Scientist: The target is the chromosome partition protein Smc from Streptomyces, possibly just one domain: MSTAHDLGESHVAEDRITQQEIHALTRRVEAVEDRVEALQVQTGGNFAAVIEGQAALRREVRDGFTKVNARFDALEEKMDHNQAQIVGLLTELVGRNADES

The starting design is a 78-residue minibinder: SPELERQDAELRAQIAEKLKQYIEALIRLAKVLERALNPEKLKEAVKETNEIFNELQRIIRQIKVLLKQWQAVVEAML

Predicted structure:
Amino acid sequence: MSTAHDLGESHVAEDRITQQEIHALTRRVEAVEDRVEALQVQTGGNFAAVIEGQAALRREVRDGFTKVNARFDALEEKMDHNQAQIVGLLTELVGRNADES
Amino acid sequence: SPELERQDAELRAQIAEKLKQYIEALIRLAKVLERALNPEKLKEAVKETNEIFNELQRIIRQIKVLLKQWQAVVEAML
Repeated sequence: MSTAHDLGESHVAEDRITQQEIHALTRRVEAVEDRVEALQVQTGGNFAAVIEGQAALRREVRDGFTKVNARFDALEEKMDHNQAQIVGLLTELVGRNADES
Repeated sequence: SPELERQDAELRAQIAEKLKQYIEALIRLAKVLERALNPEKLKEAVKETNEIFNELQRIIRQIKVLLKQWQAVVEAML
């Protein structure tokens, strides 16, 4: 009877220590969960900043190619115009030269 | 991507070569026009001038094709 009562009290004290350890572990798990959530939020913010920077770079590249393409289109038109003017003037000179001989 | 990087380098080299060919063609055009100042060479100079302008137009069209290809590679690298 006394041995069983002593074992009962020992089990109660052991159960309180186990409960304290479980609560301590639970708080550590919650702290880890909070840190994981904070890392997820930080990581999402970092990806958003990278995505915005990439979008800006893509627009800058596209605008650059648009400008370069427009310059070569203008050069092509200018070259057509210059060819018509210069060859036309030289052809007229050929005609004037033949008339003078 | 290493493949895209190789394509980028190759296209940049091809565009540079075409720009060099364009400048060289302009120099030849200037020399032909100088010969056109001599009336005895004027008929030949007209023909040569027209041929060089046709060459310049071909080089410009080739550069435009290379620029389209280069833009696609650069945009794929982003």

How does it sit?

Colleague: Its second helix lies along a helical stretch of the target, covering hydrophobic residues from L57 to V94 and pairing with polar D73, E76, D80 and Q83. All structures and outcomes here are computed predictions, not measurements. Changed residues are the binder's, and whatever they touch is the target's.

Scientist: The first step combines Y22->L, L42->V, F53->Y and V74->I. Y22 grazes L75 and M79, L42 meets L93 and V94, F53 covers M79, N82, Q83 and I86, and V74 touches F65. Is the variant worse at binding?

Colleague: Yes, it is predicted to be far worse. No reliable pose emerges, and no single change can be blamed. The starting design remains the current lead.

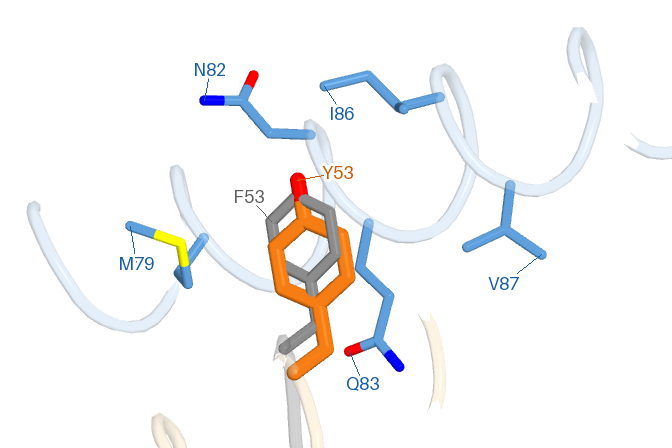
F53->Y overlaid on the earlier pose near M79, N82, Q83 and I86, with the old side chain gray, the new orange and target residues blue. Dashes in these pictures mark polar contacts in a single prediction; only those that persist from model to model count as bonds in the text.

Scientist: P39 only brushes N97. After P39->E, is binding up, down or flat?

Colleague: Flat, by prediction. Glutamate is just as peripheral. Binder L33 picks up I86 and binder N54 loses its hydrogen bond to Q83. Proline stays.

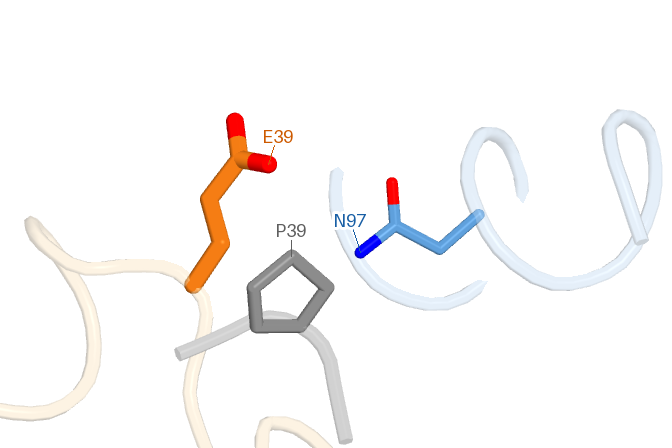
P39->E beside target N97.

Scientist: L56 rests on M79. How does L56->R affect the favourability of binding?

Colleague: Predicted favourability plummets, with no dependable pose. A charge is probably costly against this greasy methionine, so leucine stays.

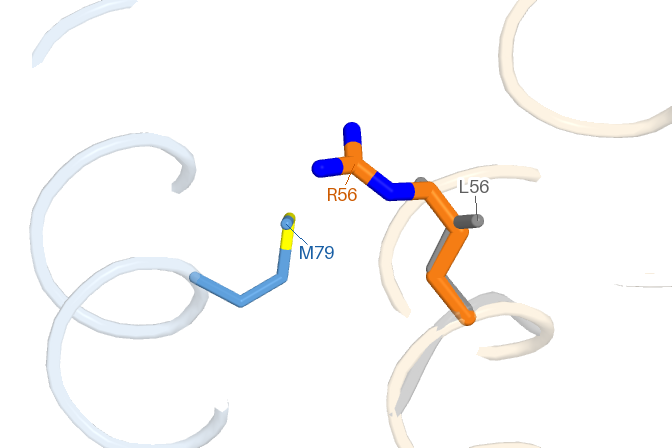
L56->R overlaid on the earlier pose beside target M79.

Scientist: Q57 hydrogen-bonds to D80. If built, would Q57->I beat the current lead?

Colleague: Most likely yes, by prediction, and it becomes the current lead. I57 packs against M79 and D80, while binder R61 gains a salt bridge to E76 and binder K64 settles against F72. Covering methionine seems worth more than the hydrogen bond.

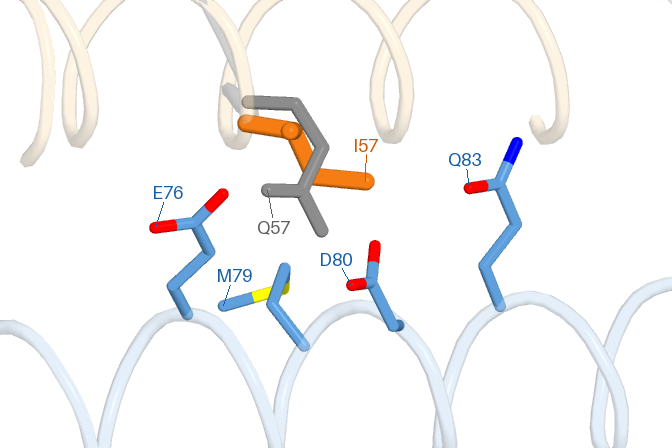
Q57->I among target E76, M79, D80 and Q83.

Scientist: W70 leans on F65. Would you expect W70->L to help engagement?

Colleague: No, predicted engagement is about the same. Leucine still reaches F65, suggesting the large ring is dispensable. The change isn't adopted at this step.

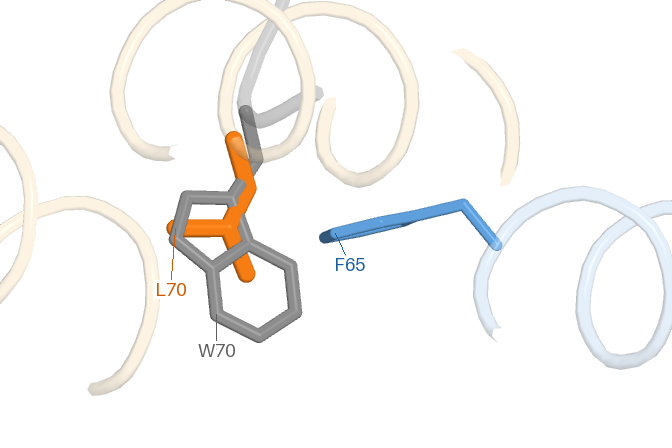
W70->L beside target F65.

Scientist: K43 now just skims V94. Is K43->P worse than the current lead?

Colleague: No, they're predicted to be comparable. Proline packs against V94 and is probably tolerated because it sits near the helix's beginning. Lysine stays.

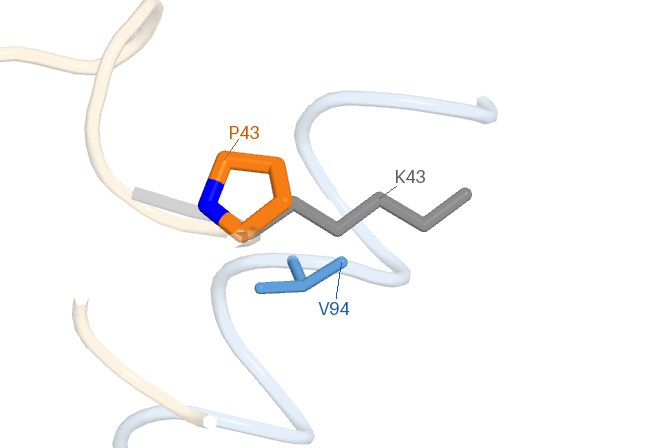
K43->P beside target V94.

Scientist: Next come Y22->F, V46->A, K68->P and W70->L. Y22 now packs against L75 and M79, V46 against L90 and W70 against F65; K68 has no lasting contact. Up, down or flat?

Colleague: Predicted binding is up, and all four enter the current lead. Each keeps its partners, and P68 still has none. Binder V74 gains V61 as binder L78 loses it, and backbone hydrogen bonds link binder P39 to N97 and binder E75 to R58. Dropping tyrosine's hydroxyl may suit that hydrophobic patch, but credit can't be assigned, especially to a mid-helix proline, which normally strains a helix.

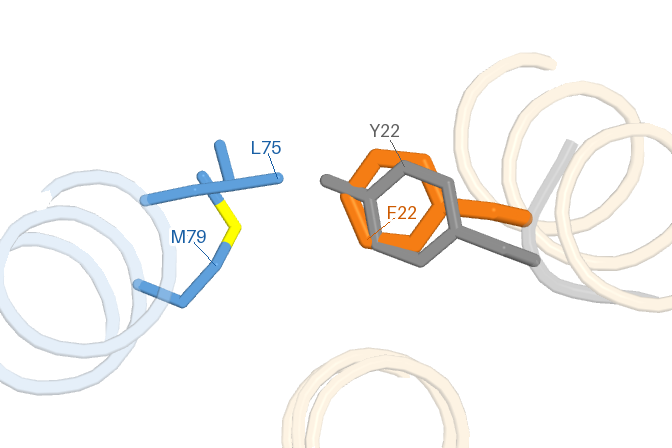
Y22->F beside target L75 and M79.

Scientist: I60 sits against L75, E76 and M79. What does I60->W do to favourability?

Colleague: It falls steeply in the prediction, so isoleucine stays. Tryptophan keeps those partners, adds F72 and hydrogen-bonds to its backbone, but binder L56 loses M79 and binder V74 loses F65. Its bulk may wedge the helices apart.

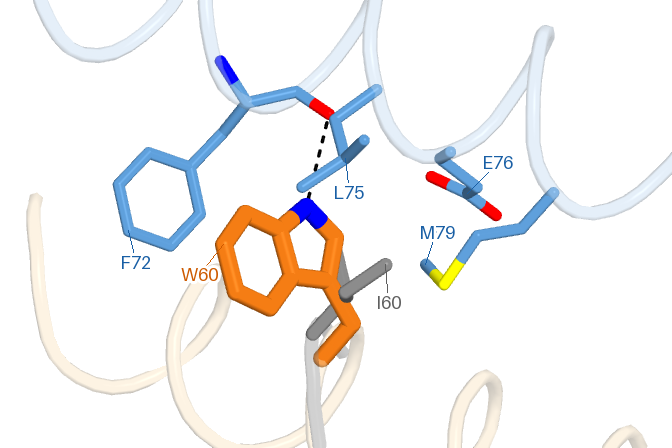
I60->W among target F72, L75, E76 and M79.

Scientist: Take L42->V, L56->M, L70->W and L78->Q. The leucines touch, in order, L93 and V94; M79; F65; and L57 and R58. Would this beat the current lead?

Colleague: Probably not; it is predicted to fall far short and is dropped. The pose shifts. V42 and W70 keep their partners, but M56 hardly reaches M79 and Q78 lets go of L57. Binder L67 gains N69, and binder E75 loses its bond to R58. Thinner hydrophobic packing may contribute.

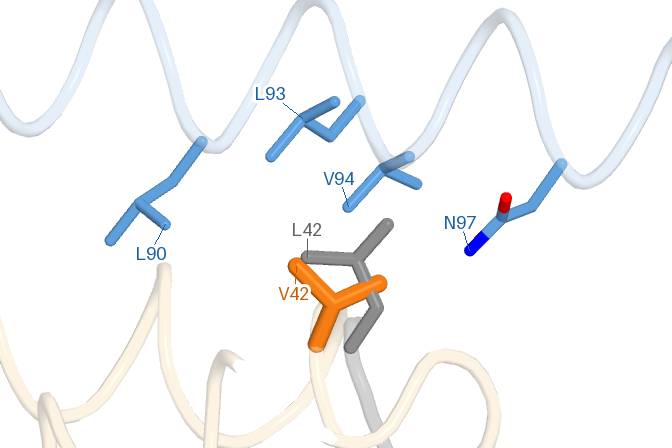
L42->V near target L90, L93, V94 and N97.

Scientist: I57 lies against M79 and D80. Should I57->H help?

Colleague: No, it is expected to hinder engagement, so isoleucine stays. Histidine keeps both contacts and hydrogen-bonds to D80 and Q83, while binder K64 slips off F72. As with glutamine, polar bonding seems to offer less here than aliphatic packing.

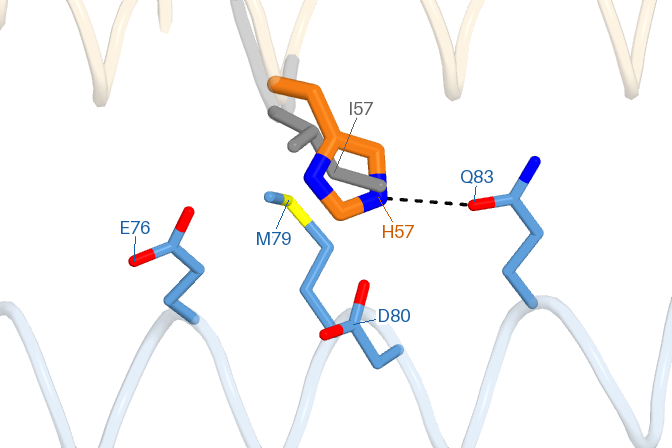
I57->H among target E76, M79, D80 and Q83.

Scientist: Consider A36->M, A46->I, N50->R and I63->R. A36 grazes L90, A46 packs against it, N50 bonds to Q83 and touches V87, and I63 meets F72. Is that worse?

Colleague: Yes, far worse by prediction, with no trustworthy pose, and it is set aside. Crowding near L90 or charge beside F72 could be responsible, but neither is isolated.

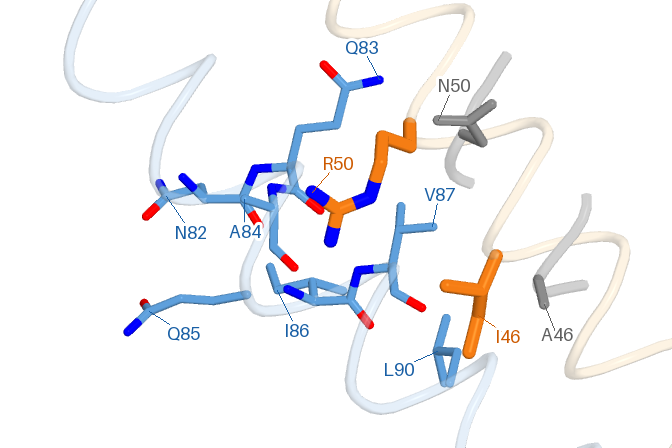
N50->R and A46->I overlaid on the earlier pose near target Q83, I86, V87 and L90.

Scientist: F53 spans M79, N82, Q83 and I86. With F53->L, up, down or flat?

Colleague: Sharply down, says the prediction. Leucine holds Q83 and I86 but loses M79 and N82. The ring's reach appears necessary, so phenylalanine stays.

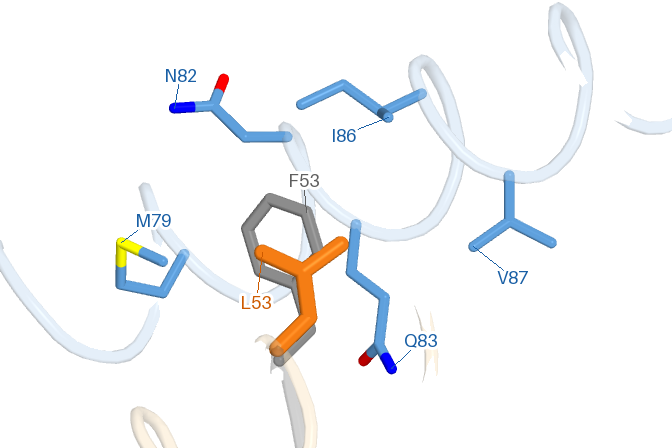
F53->L near target M79, N82, Q83 and I86.

Scientist: A36, on the first helix, scarcely meets L90. How does A36->R affect favourability?

Colleague: Computed favourability drops heavily, so alanine stays. Arginine finds no stable partner, and binder P39 touches N97 without its backbone hydrogen bond. These small differences don't really explain the loss.

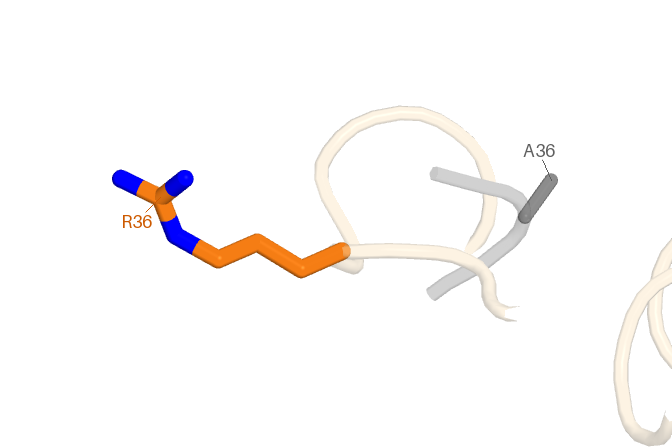
A36->R with the old binder overlaid on the new pose and no target residue close enough to draw.

Scientist: Now A36->L, L42->W, T49->V and V74->Y. A36 grazes L90, L42 meets L93 and V94, T49 touches L90, and V74 touches V61 and F65. Would it beat the current lead?

Colleague: Probably not; predicted binding is far weaker and nothing is kept. L36 packs against I22 and L90, W42 against T18, L93 and N97, V49 against L90, and Y74 against F47 and F65. Binder P39 loses its bond to N97. The larger residues reach new parts of the target, perhaps at the expense of the original fit.

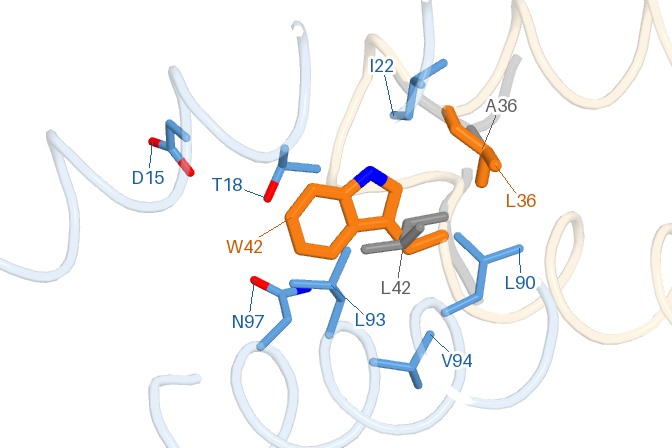
L42->W and A36->L, with the old binder overlaid on the new pose, near target T18, I22, L90, L93 and N97.

Scientist: K64 lies on F72 and forms salt bridges with D73 and E76. Would you expect K64->A to help?

Colleague: No, it should hinder engagement, by prediction. Alanine holds none of those contacts. Lysine stays, apparently offering a hydrocarbon stem to the ring and a positive tip to the acids.

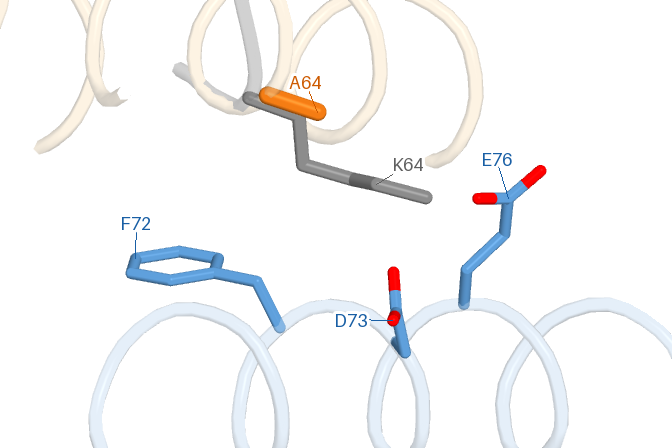
K64->A near target F72, D73 and E76.

Scientist: N54 hydrogen-bonds to Q83. Is N54->L worse than the current lead?

Colleague: Yes, predicted to be much worse, so asparagine stays. Leucine barely reaches Q83, and binder P39 loses its bond to N97. A polar partner probably suits Q83, though P39->E lost the N54 bond without harm, so that bond may not be the whole explanation.

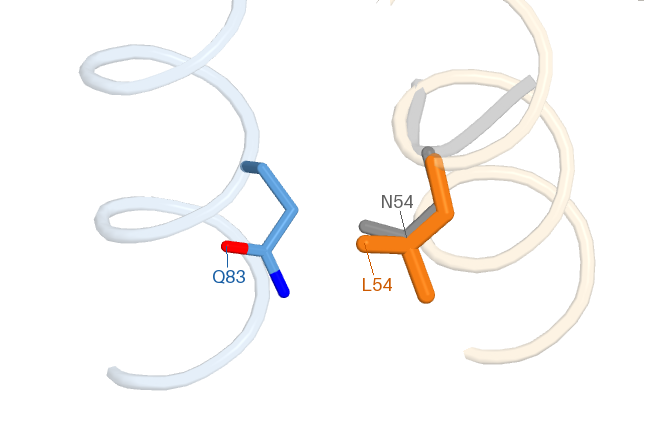
N54->L beside target Q83, with the old binder overlaid on the new pose.

Scientist: Then P39->V, I60->S, I63->Y and E75->P. P39 and E75 make backbone bonds to N97 and R58 respectively, I60 covers L75, E76 and M79, and I63 meets F72. Up, down or flat?

Colleague: Far down in the prediction, with no settled pose, so none is kept. Serine could leave a hydrophobic gap and proline could disrupt the helix, but the effects can't be separated.

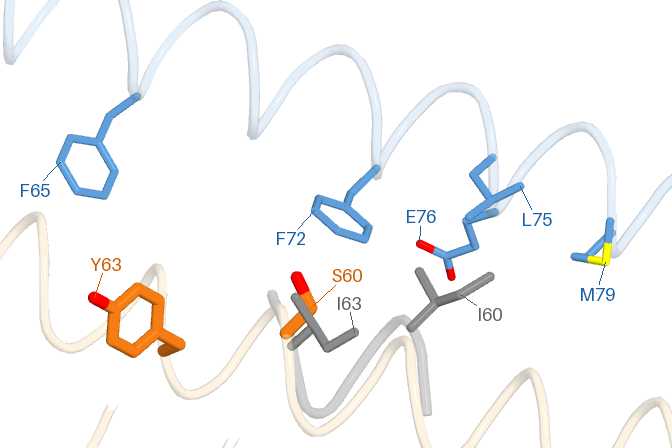
I60->S and I63->Y overlaid on the earlier pose near target F72, L75, E76 and M79.

Scientist: What about L19->K, A46->P, I60->L and L67->F? L19 touches F72, A46 touches L90, I60 covers L75, E76 and M79, and L67 meets V68 and F72. How does favourability respond?

Colleague: It is predicted to fall greatly, with no convincing pose, and the current lead stands. Charge near F72, a helix kink and altered packing are all plausible causes.

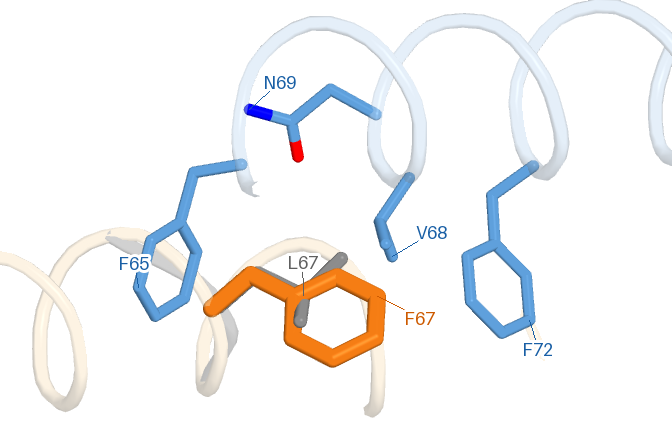
L67->F overlaid on the earlier pose near target F65, V68, N69 and F72.

Scientist: Which design is best overall?

Colleague: The one carrying Y22->F, V46->A, Q57->I, K68->P and W70->L. Its interface is confidently modelled, and its predicted binding is far better than the start's.

The sequence is: SPELERQDAELRAQIAEKLKQFIEALIRLAKVLERALNPEKLKEAAKETNEIFNELIRIIRQIKVLLPQLQAVVEAML

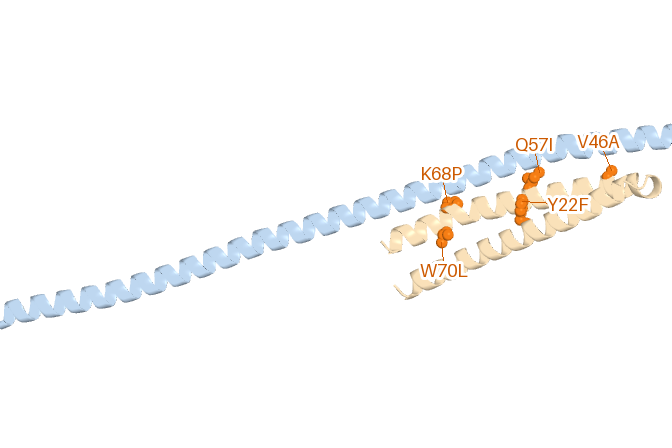
The final complex, with the target pale blue, the binder pale orange and side chains differing from the start as orange spheres.

Scientist: So what does this target want?

Colleague: The predictions favor a long, closely fitted hydrophobic stripe. At its centre, binder F53, L56, I57 and I60 surround target M79, with a phenyl ring at 53 and moderate aliphatic side chains at the others. Binder L19, F22, I63 and L67 cover target V68, F72 and L75, though their individual contributions are untested. Alongside, they favor polar binder N50 and N54 facing target Q83, and positive binder R61 and K64 facing the acidic D73 and E76 patch. Binder positions 39, 43 and 70 tolerate the alternatives tried singly.

They disfavor arginine at 36 or 56, polar residues at 57, extra bulk at 60, leucine at 53 or 54, and trimming away K64. Added contacts or hydrogen bonds alone don't ensure better predicted binding.